Side-chain replacements in a nanobody against an NTF2-related export protein

The target is an NTF2-related export protein from Blastocladiales: MPKEAIRTVIDLAAGAADSFVTSYFKFMDEQRASLRSLYKETSNISWNGTAYAGPAYREFYLSLPATKHVIDAYDAHPVLASATPDGNCCFQIIVHGTVKFANEKHARRFTSTFLLAPTPEQANLHYIANECLRFV

The starting nanobody, numbered sequentially along its chain, is: QVQLQESGGGLVQAGGSLRLSCAASGSISKFYGMGWYRQAPGKQRELVAHSYSGGATIYADSVKGRFTISRDNAKNTVYLQMNSLKPEDTAVYYCNAQSGILPPDSKQYWGQGTQVTVSS

Predicted starting complex, target first:
């Protein structure tokens, strides 16, 4: 890719991460059921070593106690091979922070990675294609 | 609810300039993306320019160097400065806004369109 195009998709990834992190953890904490459409049948999630497809993961996280996330850091990078001429691409996002479950005394430290992919119908609308969470 | 109102279209001679504006009103004051698409008769709607949170701007190849997108976040308004206009730029120009990147809070909003006609 030309240097200007690479910088553009790097800037896109930064904006995507800001938008994603602001919304995702707020919904997970406050309106968890609203996250249903982020996970497709093709989505794959590893939750602290346990594998889920998208539909099963939706049922799983709805069964979890209420959560409170505190995000310490995040970063993102475009998947350059996925970039299209109209500036769309997949984004890799890494998040570090803590999560407090309502039934637990102490917060757990976690690291999560997300692969955000464009939807087929709306290329500038993304969904979670892959997710990997690890308590650390 | 969000409403988008375009203005600034019209008839212009080839080589001329126009400035399009699109003001957003309603319950959302921050958008992940705002920009412009166009549709000529018999053609599919195509991207012209889009401005994203974080500063990225995207232009169609056919308009690079001639069109400039900018935003005034205080007025929740996006602008398209169109210079060196060509007859092939003739189309209805639609403002587009996207509230977020993810489906739960991401909706696409469209204006009604403003006609741009470039005479030879």

All structures and binding effects here are model predictions, so experiments might show something different.

Under G100R, in the nanobody's CDR3, predicted affinity moves downward. Neither the starting design nor the variant settles into a reliable binding position, so contacts cannot explain the drop. The starting sequence remains the working design.

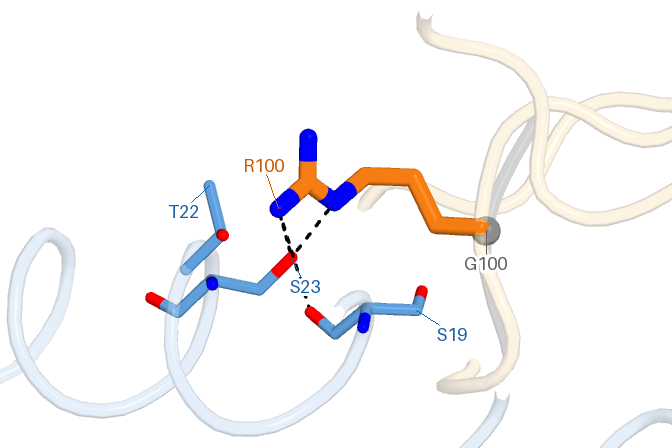
G100R is shown near target S19, T22 and S23, with the old side chain gray, the new one orange and target residues blue. In every panel, a dashed line is a polar contact in that particular model; only those that persist from model to model count as bonds in the text.

As far as predicted binding goes, S53Q in CDR2 is beneficial. With serine, the complex has no dependable arrangement; with glutamine it has one, and Q53 rests against G15 in a target helix. Glycine leaves the helix surface exposed, and the longer side chain plausibly reaches over to cover it. S53Q enters the working design.

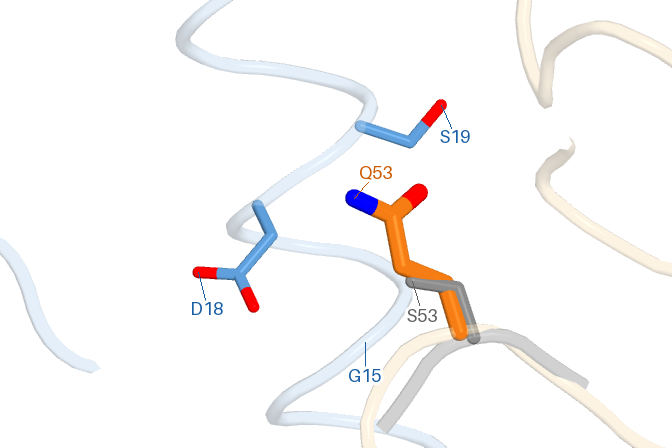
S53Q is shown with target G15, D18 and S19.

Relative to the working design, P104V in CDR3 strengthens the modelled association. Proline lies against the target's helical residues F27, S34 and L38, whereas valine keeps only F27 and S34. The contacts alone do not explain the gain, though valine may suit this partly nonpolar patch while freeing the backbone from proline's ring. P104V is carried forward alongside S53Q.

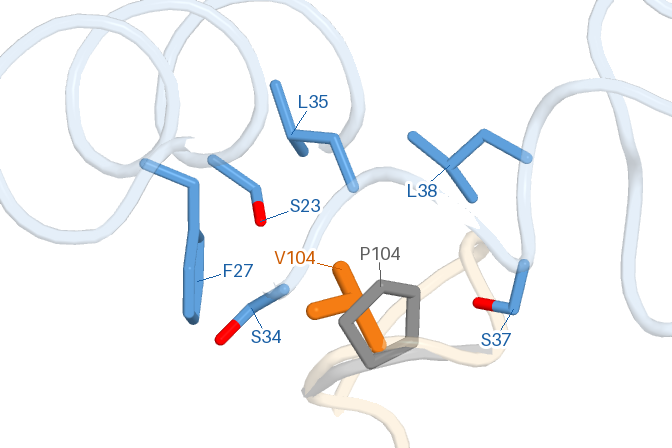
P104V is shown with target F27, S34, L38 and their neighbors.

The next step is P103G, also in CDR3, and predicted binding worsens. Proline packs against target L38 and the loop residue L125, while glycine only grazes these and H126. Binder V104 picks up L38, but that apparently cannot make up for losing the ring's nonpolar surface and stiffness. P103 stays.

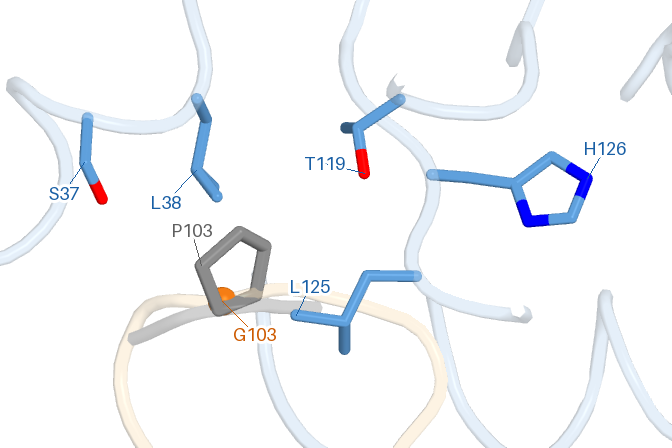
P103G is shown with target L38, L125, H126 and their neighbors.

With D105T in CDR3, predicted affinity is essentially retained. Aspartate hydrogen-bonds to target S23 and leans on F27; threonine packs against both without the hydrogen bond. Contact with target L38 also passes from binder P103 to V104. Packing seems able to stand in for the polar interaction, but with no clear gain, the working design keeps D105.

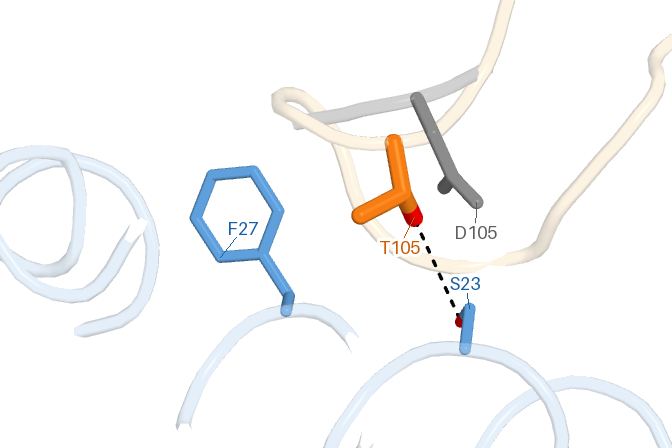
D105T is shown with target S23 and F27.

Under Q98Y in CDR3, computed affinity falls sharply. Glutamine packs against the target's loop residue N124 and hydrogen-bonds to it, including to its backbone. Tyrosine keeps only the packing. Elsewhere, binder H50, I58 and D61 gain contacts with target N124, L12 and P85, respectively, while binder Q53 loses G15 and P103 loses L38. The ring probably cannot reproduce the amide's bonding geometry and shifts the nanobody. Q98 stays.

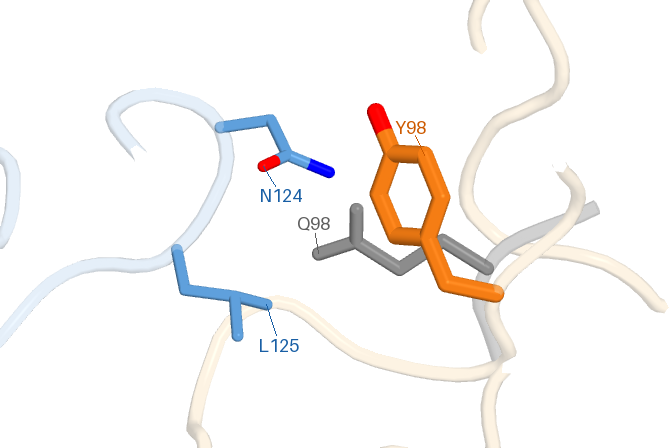
Q98Y is shown with target N124 and L125.

For predicted binding, Y59F in CDR2 is neutral. Neither residue makes a lasting contact with the target, and the tyrosine hydroxyl appears dispensable. The working design is unchanged.

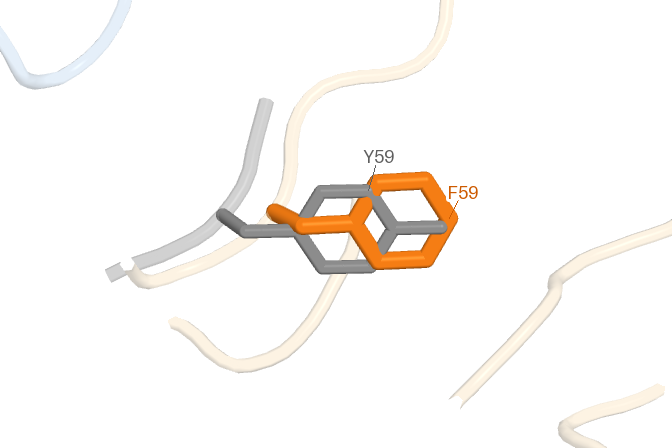
Y59F is shown with no target residue close enough to be drawn.

Compared with the working design, I101Y in CDR3 greatly weakens the modelled association. Isoleucine nestles among the target's helical A16, S19 and F20 and its strand residues F91 and H126. Its backbone also hydrogen-bonds to S19 and to the backbone of H126. With tyrosine, no reliable complex emerges. This largely nonpolar site may need a close fit that a long aromatic side chain cannot provide, and I101 is kept.

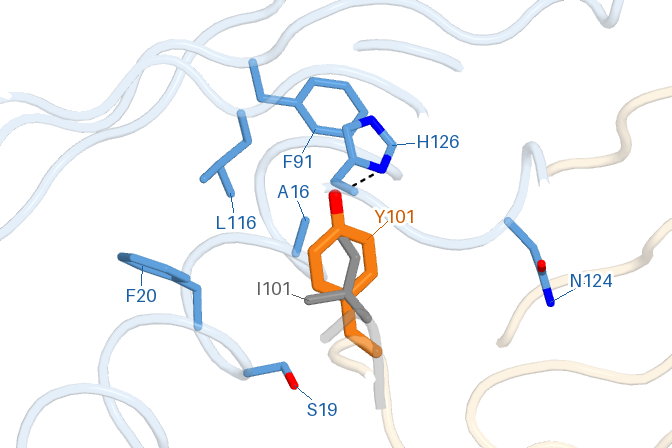
I101Y is shown with target A16, S19, F20, F91, H126 and their neighbors.

The replacement Y59I returns to CDR2, and predicted binding worsens. Isoleucine, like tyrosine, has no steady hold on the target, yet binder P103 loses target L38 and L125 while V104 gains L38. Since phenylalanine is tolerated, an aromatic ring here may support the nanobody's own structure, an indirect effect that the contacts cannot confirm. Y59 stays.

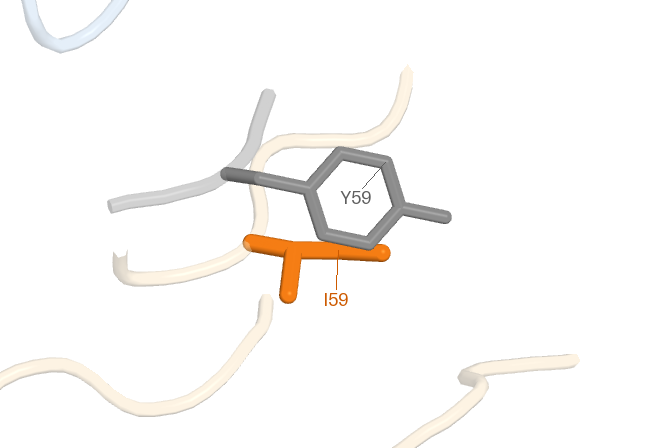
Y59I is shown with no target residue near enough to appear.

With I58R in CDR2, predicted affinity is diminished. Isoleucine rests on the target's loop residues D86 and G87. Arginine forms a salt bridge with D86 and packs against G87 and N88, which looks attractive in isolation. However, binder Q53 loses target G15, and P103 loses L38 and L125, with only V104 taking up L38. The new charge pair seems not to repay the disturbed packing, so I58 remains.

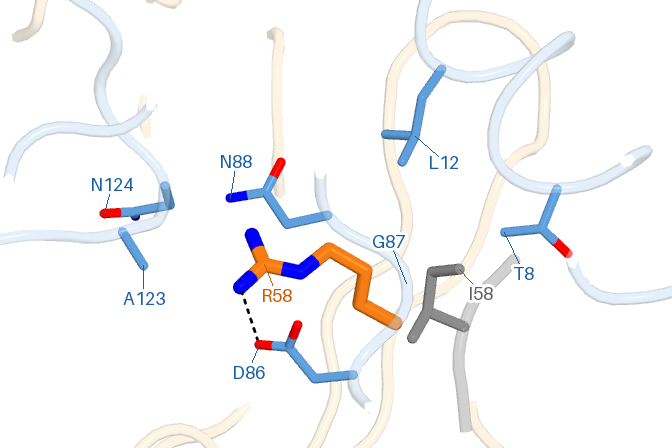
I58R is shown with target D86, G87, N88 and their neighbors.

Under A56L in CDR2, modelled affinity drops steeply. Alanine sits against D11 and L12 of the target helix, while leucine meets V9 and L12. The interface rearranges: binder Y32 trades target S19 for L12, Y37 and H50 reach target N124, and Q53 and I58 lose G15 and G87, respectively. The larger side chain probably pushes the nanobody out of place. A56 is kept.

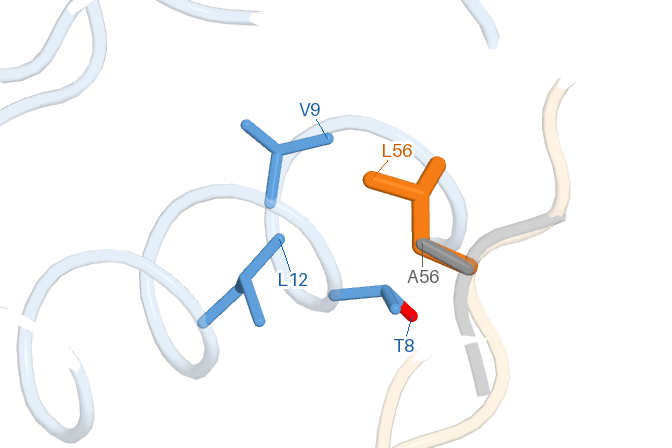
A56L is shown with target T8, V9 and L12, with the old binder laid onto the new pose.

As far as predicted binding goes, Y32I in CDR1 is highly detrimental. Tyrosine covers G15, A16 and S19 on the target helix, and with isoleucine the complex has no dependable arrangement. A broad ring likely suits this stretch of small residues better than a short, branched side chain. Y32 stays.

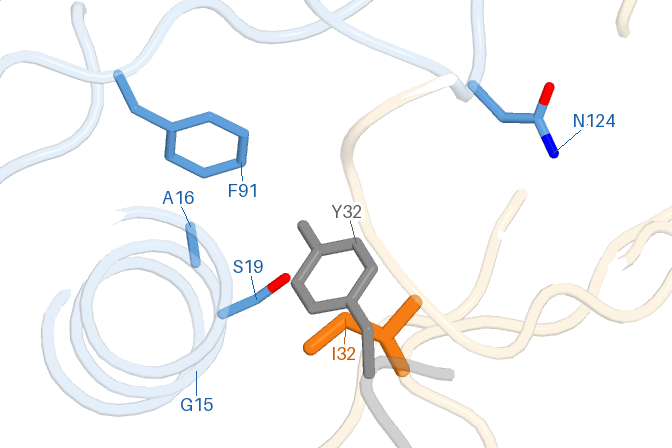
Y32I is shown with target G15, A16, S19, F91 and N124.

Relative to the working design, S106R in CDR3 severely weakens the computed association. Serine only brushes target L125, yet arginine leaves the nanobody without a reliable binding position. So light a contact does not account for the loss, although a long, charged side chain may be hard to accommodate beside leucine. S106 remains.

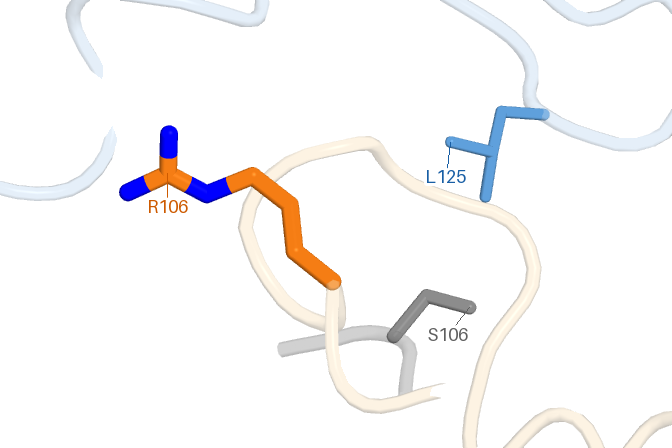
S106R is shown with target L125.

The next step is A56M in CDR2, and predicted binding becomes much worse. Alanine's fit against target D11 and L12 gives way to a complex with no settled arrangement. Flexible methionine and branched leucine both fare poorly, which points to size as the likely problem. A56 is again kept.

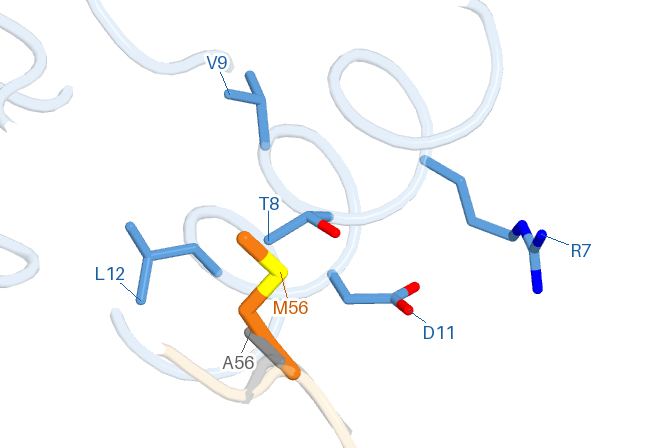
A56M is shown with target D11, L12 and their neighbors, with the variant laid onto the earlier design's pose.

With G33L in CDR1, predicted affinity is greatly improved over the working design. Glycine makes no lasting target contact, whereas leucine packs against target N124, which binder Y52 and Q98 already engage. Binder P103 loses target L125, evidently an affordable cost. Leucine plausibly fills empty space beside N124 and may shelter its hydrogen bonds from water. G33L joins S53Q and P104V in the working design.

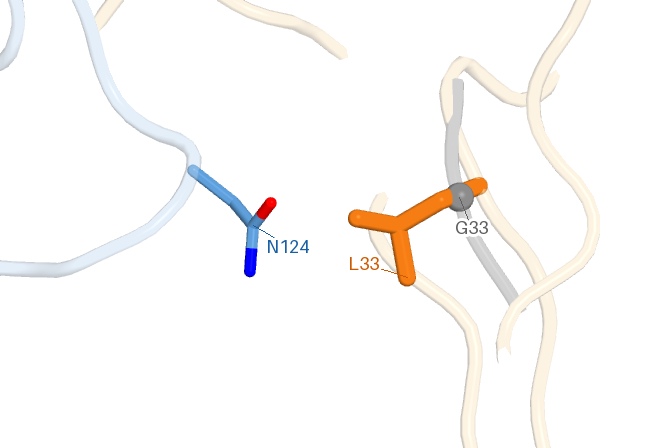
G33L is shown with target N124.

Under Y52Q in CDR2, predicted affinity moves far downward. Tyrosine spans target L12 and N124, packing against both and hydrogen-bonding to N124. Glutamine instead bonds to the backbone of L12 and packs against L12 and G15, while binder I58 also gains L12. These additions on the helix apparently cannot replace the link to the N124 loop. Y52 stays.

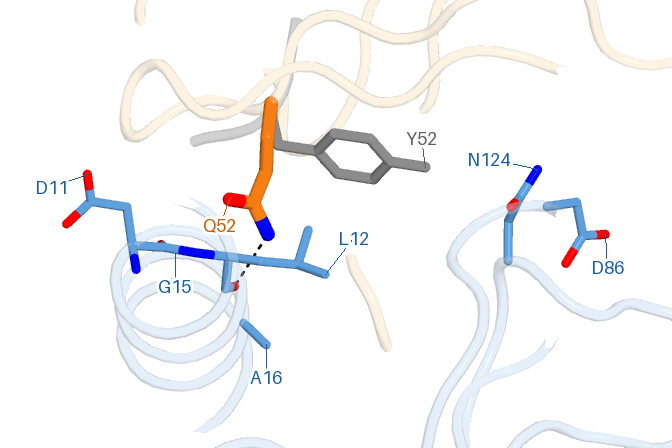
Y52Q is shown with target L12, G15, N124 and their neighbors.

For modelled binding, I101N in CDR3 is strongly detrimental. Isoleucine packs among target A16, S19, F20, F91 and H126, whereas asparagine yields no reliable complex. Asparagine is close in size but polar, and burying its amide is probably costly. Together with the tyrosine result, this suggests that the site needs both a compact shape and nonpolar character. I101 is kept.

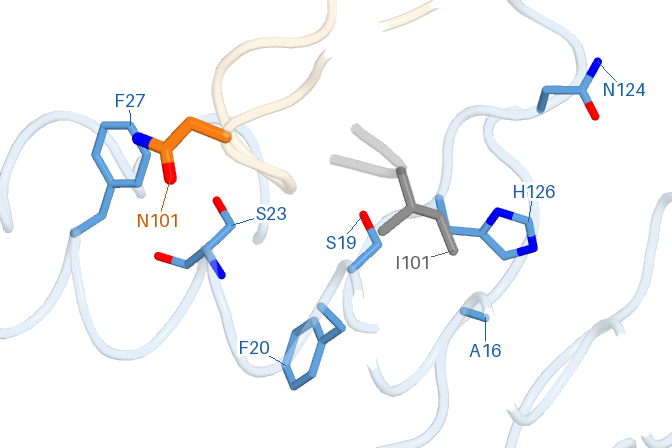
I101N is shown with target A16, S19, F20, H126 and their neighbors, with the variant laid onto the earlier design's pose.

The best design overall carries G33L/S53Q/P104V. It is predicted to bind far better than the starting nanobody and, unlike it, has a confidently modelled interface. Its sequence is: QVQLQESGGGLVQAGGSLRLSCAASGSISKFYLMGWYRQAPGKQRELVAHSYQGGATIYADSVKGRFTISRDNAKNTVYLQMNSLKPEDTAVYYCNAQSGILPVDSKQYWGQGTQVTVSS

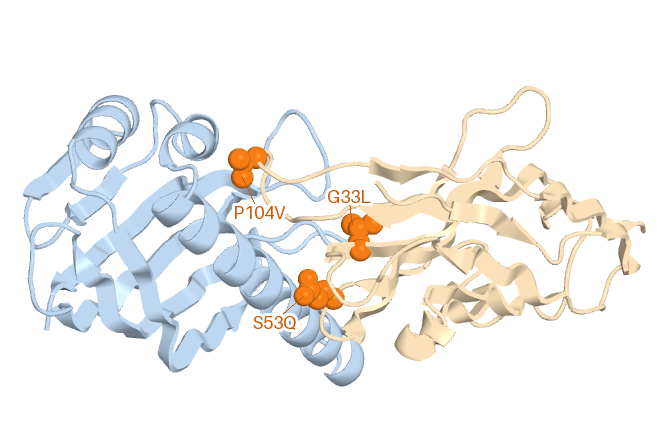
The final complex is shown with the target pale blue, the binder pale orange and the side chains that differ from the start as orange spheres.

Against this target, the predictions favor a nonpolar CDR3 anchor. Binder I101 sits among target A16, F20, F91 and H126, secured by backbone hydrogen bonds. Binder L102, never varied, covers target F20, Y24 and L38. Beyond it, the binder does best with proline at 103 against target L38 and valine at 104 against F27 and S34, while 105 accepts aspartate or threonine beside target S23.

The predictions also favor surrounding target N124 with the binder's hydrogen-bonding Y52 and Q98 and a leucine at 33. Along the target helix from D11 to S19, they prefer a broad ring at binder position 32, glutamine's reach at 53 and a small residue at 56. Isoleucine suits 58 beside target D86, and an aromatic residue suits 59 despite making no steady contact.

They argue against bulk at binder position 56, a large ring or polar amide at 101, glycine at 103, arginine at 58, 100 or 106, and giving up hydrogen bonds to target N124. Overall, they favor adding contact where there is room while preserving the fit of the rest of the interface.